The nanobody covers a mixed surface on the KilA-N domain-containing protein from Megamimivirinae: a largely hydrophobic helix face, the loop after it, and the strand near the end of the chain. All structures and binding effects described here are computational estimates that only experiments could confirm.

Target sequence: MNKIHNKIYPKDDIRNIIAENINDRYGYGTLSSHKVVLMKENGYVNISNILQKNKKNFNDWLKESKELIDGIEKIYGVPKNKQYFNIRDKNKDINGLYIYPNLAILIIMWCDINYSLKVSKIINC

Starting nanobody: QVQLVESGGGLVQAGGSLRLSCAASGSISGALFAGWYRQAPGKQRELVAAILLNGMIFYADSVKGRFTLSRDNAKNTVYLQMNSLKPEDTAVYYCNVYINNKYWGQGTQVTVSS

A model of the two together, with the target as the first chain:
């Protein structure tokens, strides 16, 4: 596995957590004590393993997250169907469901902290 | 290690206001998540408000329009301004900050009397 040290991201970019390369397009990082795979292009996070480990269902999260999804589309211009998607790859660590960085943080917190997520409104500061 | 101390809770009549503070012992400017949860007796913990990457702030539907989250990086403090309080807002409020690890305060009680 290759290590990424010569790429500089903005200081508040989730990709700064990447500590080990898988290949040119993917790397490992640690998010809330979970080892995760990130896409280097956009910072999307593979959430399949943490969901499976915690016996959580992504569709259950989506049902409570429609306003979050709508807000990301409105504020950041990311179409709803591009905020999460599946990747198939020969490397099984890469396979899985990838999601927009801010949503990944919320899902990981949801898995770690048993909390209710109600319909939310997004405001960009 | 970062320590978080909540303050500003208390007893208030419905329609009143409180401002919660969460003072961190270290820098919070690089946090991935900074926000507030609440838990009422016998209920699941609820995510109330958070500030995330790129300055994105979100609120639970139950508090939007009434609560305002802010952060003062110079003071390493996160604030929750709670206006138009309802008895349903009665809970222990917990500050949570995620930098390299998750850090929690001990909680502060908010009680809204009718």
């Amino acid at each position: 596995m290759n290590k990424i040290h010569n790429k500089i991201y903005p200081k508040d970019d989730i990709r700064n957590i990447i500590a080990e390369n898988i290949n040119d397009r993917y790397g490992y990082g640690t998010l809330s004590s979970h080892k995760v795979v990130l896409m280097k292009e956009n910072g999307y996070v593979n959430i399949s393993n943490i969901l499976q480990k915690n016996k959580k269902n992504f569709n259950d999260w989506l049902k409570e997250s429609k306003e979050l999804i709508d807000g990301i589309e409105k504020i950041y211009g990311v179409p709803k169907n591009k905020q999460y998607f599946n990747i198939r790859d020969k490397n099984k660590d890469i396979n899985g469901l990838y999601i927009y960085p801010n949503l990944a943080i919320l899902i990981i917190m949801w898995c770690d902290i048993n909390y209710s997520l109600k319909v939310s409104k997004i405001i960009n500061c | 290690q970062v320590q978080l101390v909540e303050s500003g809770g208390g007893l208030v009549q419905a329609g009143g206001s409180l401002r919660l503070s969460c003072a961190a012992s270290g820098s919070i400017s690089g946090a991935l998540f900074a926000g507030w949860y609440r838990q009422a007796p016998g209920k699941q913990r609820e995510l109330v408000a958070a500030i995330l990457l790129n300055g994105m702030i979100f609120y639970a539907d139950s508090v939007k329009g009434r609560f305002t989250l802010s952060r003062d990086n110079a003071k390493n403090t996160v604030y929750l301004q709670m206006n138009s309080l309802k008895p349903e807002d009665t809970a222990v409020y917990y500050c949570n900050v995620y930098i390299n690890n998750k850090y929690w305060g001990q909680g502060t009680q908010v009680t809204v009397s009718s």

Numbering runs sequentially along each chain, with no antibody scheme. Initially, binder CDR2 pairs its backbone with target K121, I123 and C125, binder F33 and L52 rest on the helix around target L106, and the framework meets target I113, Y115 and S116. Substitutions always refer to the binder, and each candidate is built on and compared with the best design so far.

The first candidate combines F33Y and G55V, and computed binding goes down sharply. Binder F33 had rested on target L106 and M109, while G55 hydrogen-bonded to the backbone of target C125. A buried hydroxyl or a branched residue replacing glycine could each be costly, but no reliable pose emerges to distinguish them.

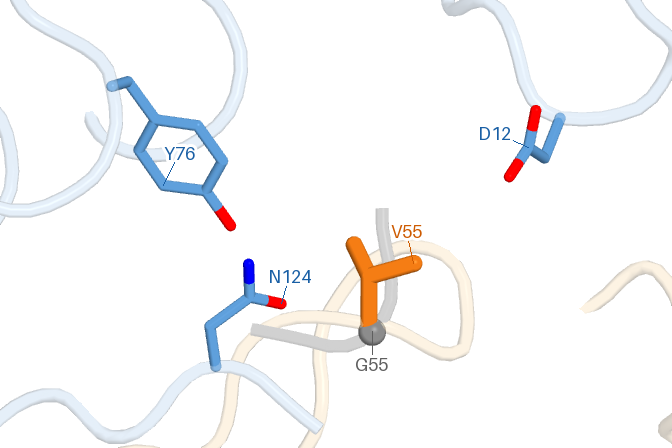
G55V laid onto the earlier pose, with the old residue in gray, the new side chain in orange and target D12, Y76 and N124 in blue. Only one of the repeated predictions is pictured each time, with dashes for its possible hydrogen bonds; the discussion ignores those that don't recur across predictions.

L52I is predicted to be neutral. Isoleucine touches target N102 and L106 just as leucine does, although binder F33 loses contact with target L106. The site seems to tolerate a reshaped hydrocarbon of equal size. The starting design stays.

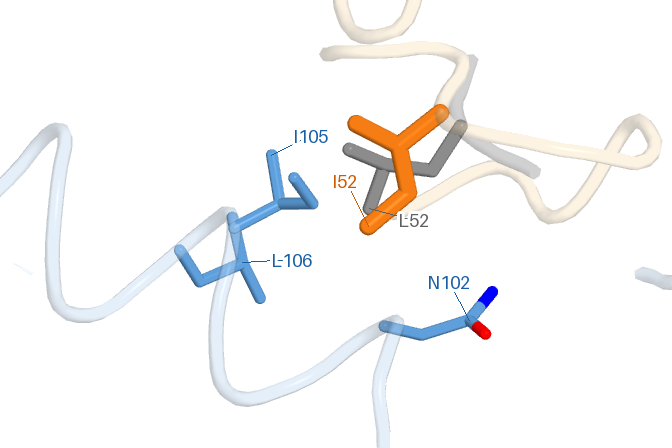
L52I beside target N102, I105 and L106.

Together, L32G, F33E, M56Y and I57Y are predicted to be strongly deleterious. The original residues covered mostly nonpolar surface, including target I105, M109, I122 and C125, and the variant cannot be placed with confidence. Lost hydrophobic cover, a buried charge or crowding by the tyrosines could all contribute.

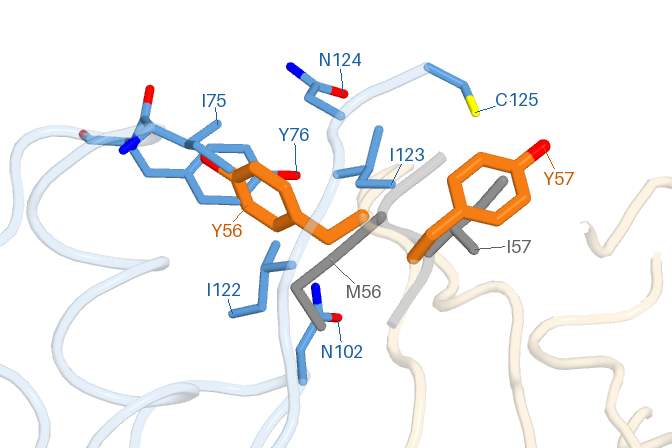
M56Y and I57Y overlaid on the earlier pose, near target Y76, I122, I123 and C125.

A candidate with N54S and F58L outperforms the starting design in silico. Binder position 54 only grazes the target either way. At 58, leucine keeps target L106 and trades L68 for V119, while binder D61 no longer sits near the like charge of target E67. A better fit at 58 is plausible, though neither substitution is tested alone. Both are carried forward.

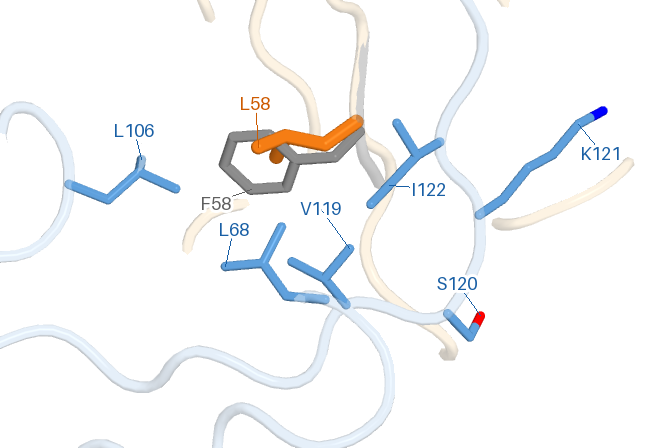
F58L among target L68, L106 and V119.

I99A leaves computed binding essentially unchanged. Neither residue makes a lasting target contact from this CDR3 position, so the larger side chain probably adds little. The substitution is not kept.

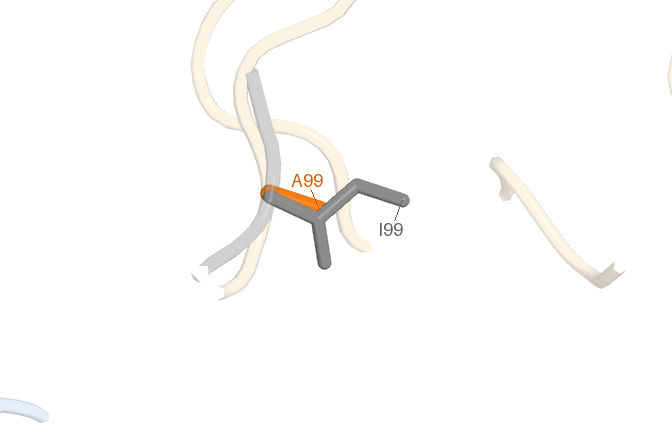
I99A, with no target residue close enough to draw.

I57D is predicted to weaken binding. Isoleucine lay against target I123 and C125 and paired its backbone with I123, whereas aspartate holds none of these contacts. Its charge and low strand propensity probably suit this nonpolar strand edge poorly.

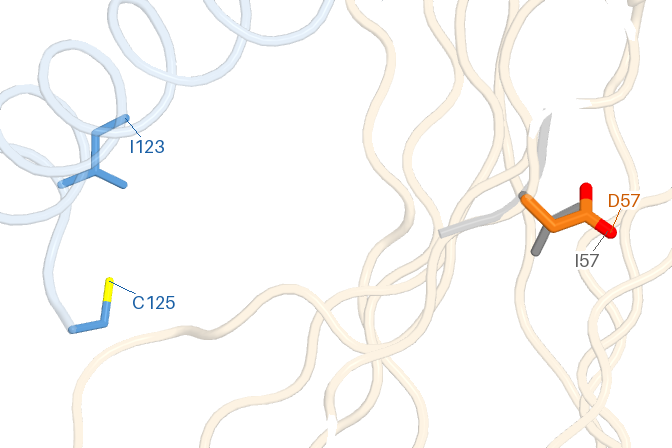
I57D next to target I123 and C125.

With L52Q and G55F, computed binding goes down. Glutamine keeps target L106 but loses N102 and I105. Phenylalanine only brushes the target's chain end, and glycine's backbone bond to target C125 disappears. Both sites give something up, so either could be responsible.

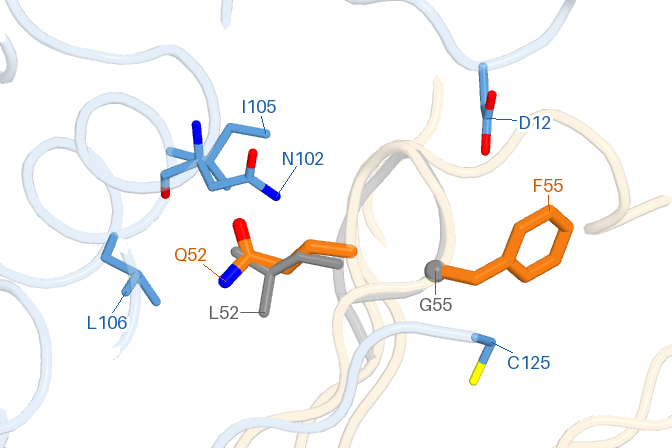
G55F and L52Q with target N102, I105, L106 and C125.

The combination of L52Q, L53T, G55F and L58Y underperforms by a wide margin in silico. Beyond the previous pair, it shortens the leucine lying on target D12, D13 and I14 and puts a bulky phenol where another leucine met target L106 and V119. No dependable pose remains to show which matters most.

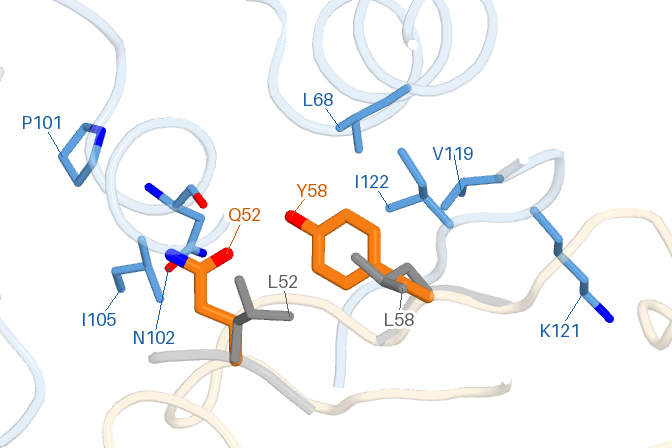
L58Y and L52Q superimposed on the earlier pose, near target L68, N102, I105 and V119.

Pairing S29G with M56F is predicted to be deleterious. Binder position 29 has no stable target contact in either form. Phenylalanine retains methionine's contacts with target I72, Y76, N102 and I122 and even adds L68, so the contacts do not explain the decline.

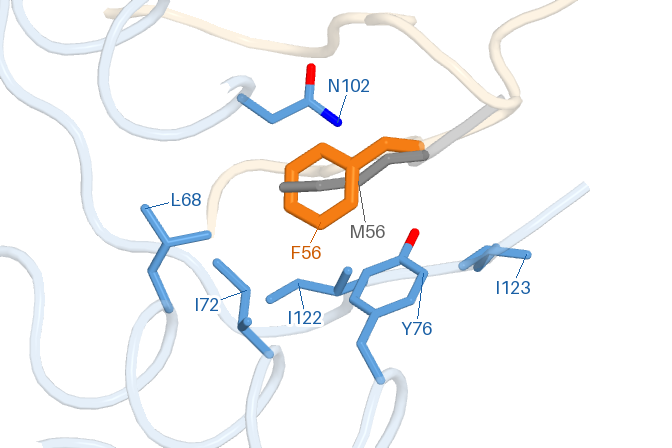
M56F among target L68, I72, Y76, N102 and I122.

S54R is predicted to strengthen binding. Serine hardly reached the target, but arginine forms a salt bridge with target D13 and a backbone hydrogen bond to Y76. The backbone of binder M56 also bonds to that tyrosine. These gains apparently outweigh the nearby positive charge of target R15, and R54 joins the best design so far.

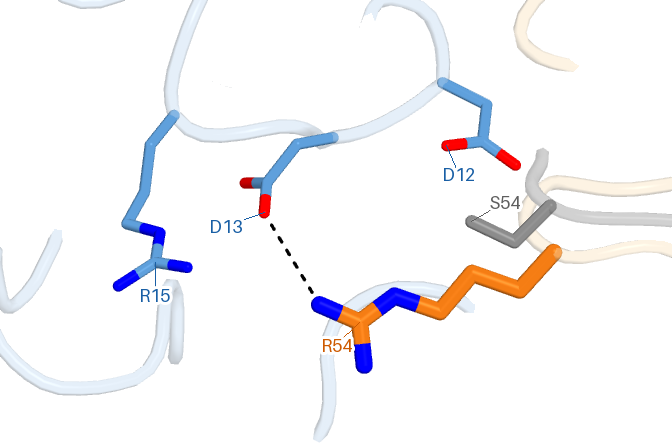
S54R near target D12, D13 and R15.

L32M, L52V, G55Y and L58A together send computed binding far down. The nanobody shifts: V52 leaves the helix for target L117, Y55 pairs with target I123 instead of C125, and A58 makes only glancing contact. Binder M32 gains packing on target N102 and I105, but the framework loses contacts with target S116. Shrinking two leucines or enlarging the glycine may unseat CDR2.

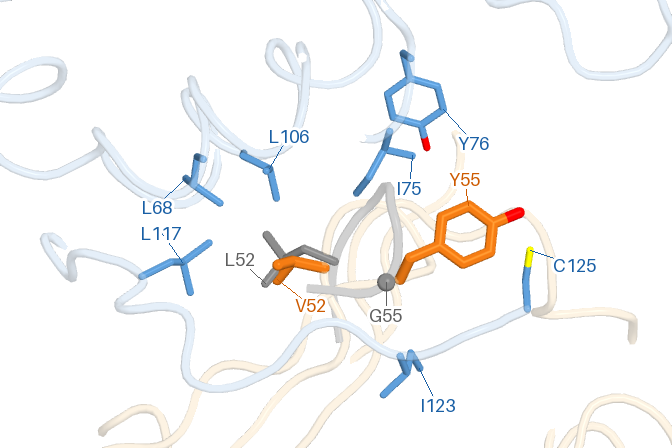
G55Y and L52V, with the old binder laid onto the new pose, near target I75, L106, L117 and I123.

L52N with Y98T is predicted to weaken binding greatly. Asparagine gives up leucine's packing on the target helix and just skims N102. Threonine touches target S32 and I105 but lacks tyrosine's hydrogen bond to S32. New backbone bonds from binder N100 to target S32 and S33 apparently cannot compensate.

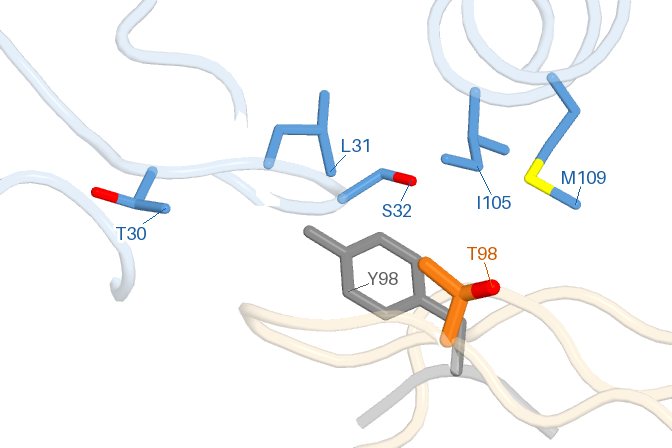
Y98T beside target L31, S32 and I105.

The candidate carrying L52Y and K102Y underperforms heavily in silico. Binder Y102 replaces a salt bridge to target D112 with a hydrogen bond. Binder Y52 loses target I105, and F33 comes off target I105 and L106. Crowding at the helix and the missing charge pair are both plausible causes.

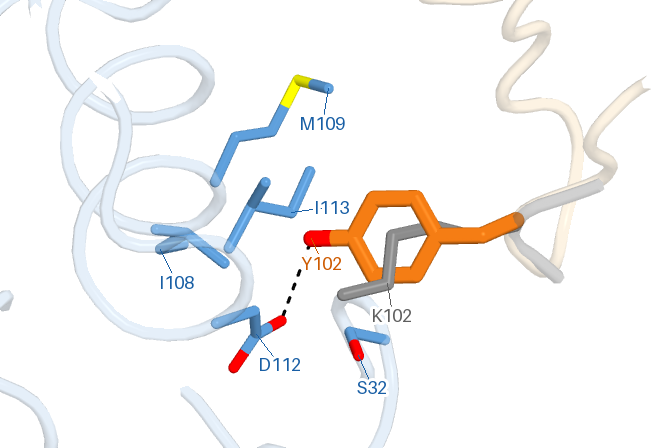
K102Y with target S32, M109 and D112.

Computed binding drops steeply with F33K, L58S, Y59H and K102P. Two hydrophobic residues on target L106 turn charged or polar, the ring on target K121 changes, and the lysine paired with target D112 is removed. Without a trustworthy pose, their effects cannot be separated.

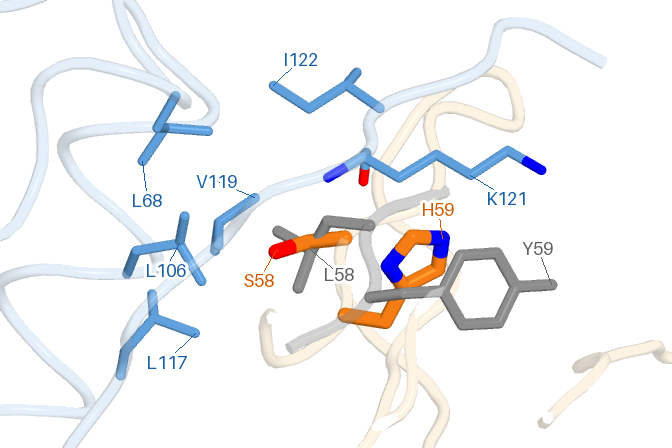
L58S and Y59H placed on the earlier pose, near target L106, V119 and K121.

L53Y plus Y59E is predicted to be deleterious. Tyrosine trades target I105 for D13, P101 and N102 and bonds to the backbone of target I14, while glutamate preserves the pairing with target S120 and K121. These contacts offer little explanation, though binder R45 and R54 lose hydrogen bonds to target S116 and Y76, respectively.

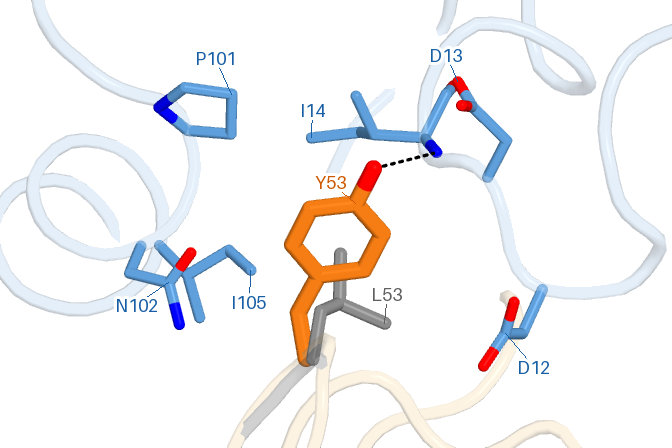
L53Y among target D12, D13, I14, P101 and N102.

Introducing F33L, L53T, G55A and Y59F lowers computed binding drastically. Binder positions 33 and 59 disengage, taking with them helix packing and the backbone bonds to target S120 and K121. T53 bonds to target N102 but loses leucine's packing, and A55 bonds to target Y76 instead of C125. The losses are too widespread to assign to one substitution.

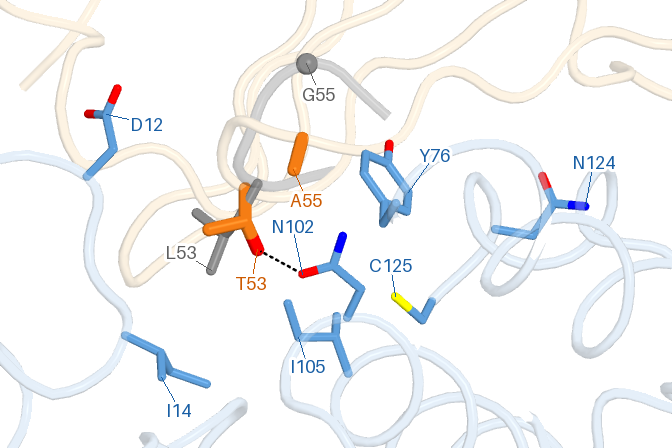
L53T and G55A near target I14, Y76, N102 and C125.

L52N, I57A, Y59G and Y98R are jointly predicted to be highly deleterious. The old residues engaged the target's helix, terminal strand and S32 region, and the variant finds no convincing placement. Alanine and glycine may undermine strand pairing while asparagine removes hydrophobic cover.

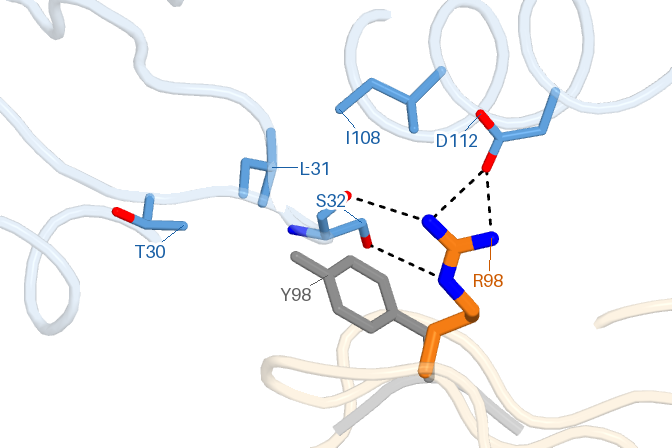
Y98R with target T30, L31, S32 and D112.

With L53I, N96K, Y98A and I99A, computed binding goes up. Where asparagine only grazed target M109, K96 packs against it and forms a salt bridge with target D112. Position 98 moves from target L31 and S32 to M109, and binder A99 and N100 pair their backbones with target S32. I53 gives up target D12 and I14 and rests on N102 and I105. Removing the tyrosine may let CDR3 lie closer, but only I99A has been tried alone, with a neutral prediction on an earlier design. All four are kept.

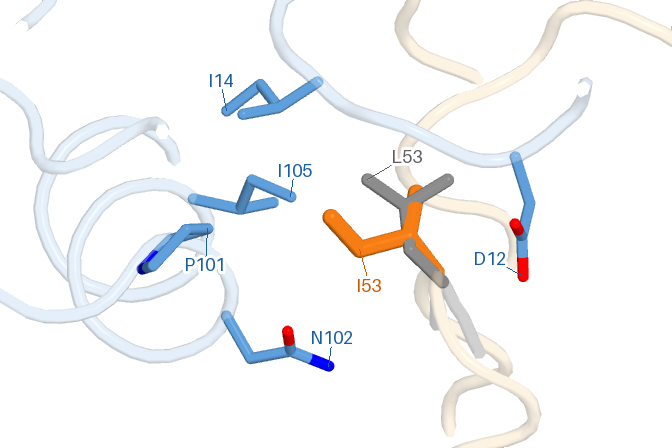
L53I beside target D12, I14, N102 and I105.

L58D is predicted to weaken binding severely. Leucine sat against target L106 and V119, and with aspartate no reliable complex is found. The likely cost is stripping water from a carboxylate in a nonpolar site.

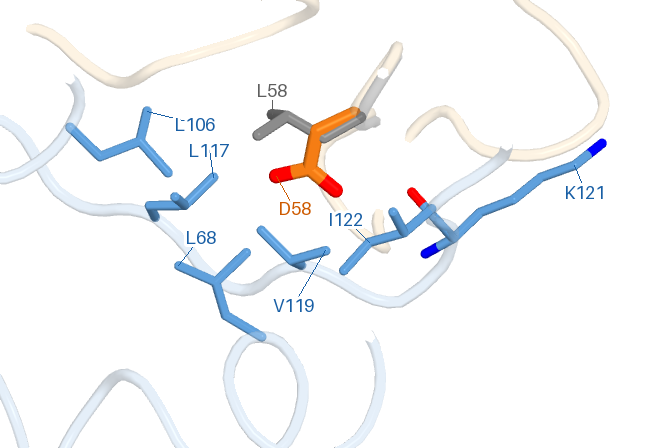
L58D overlaid on the earlier pose, among target L68, L106 and V119.

The best design overall carries L53I, N54R, F58L, N96K, Y98A and I99A. It far outperforms the start in silico, and its interface is predicted with confidence.

Final nanobody: QVQLVESGGGLVQAGGSLRLSCAASGSISGALFAGWYRQAPGKQRELVAAILIRGMILYADSVKGRFTLSRDNAKNTVYLQMNSLKPEDTAVYYCKVAANNKYWGQGTQVTVSS

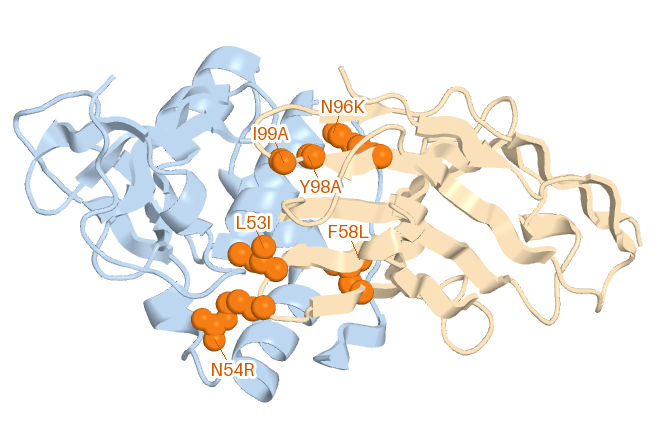
The final complex, with the target in pale blue, the binder in pale orange and side chains that differ from the start as orange spheres.

For this target, the predictions favor a hydrophobic center over target I105, L106, M109 and V119: phenylalanine at binder 33, leucine or isoleucine at 52, and leucine at 58, with isoleucine at 53 and methionine at 56 alongside. They also favor backbone pairing with the target's terminal strand through binder G55, I57 and Y59, and intact framework contacts with target Y115 and S116.

At the rim, they favor arginine at binder 54, which in the final model bonds to target D12, Y76 and Y100 rather than D13. Lysines at binder 96 and 102 complement target D112, and small residues at 98 and 99 accompany CDR3 backbone pairing with target S32 and S33.

The clearest thing to avoid is aspartate at binder 57 or 58, each predicted to be deleterious alone. Replacing binder F33 or G55, making 52 polar or aromatic, or putting an aromatic at 56 also consistently underperforms in silico, although that evidence comes only from combined substitutions.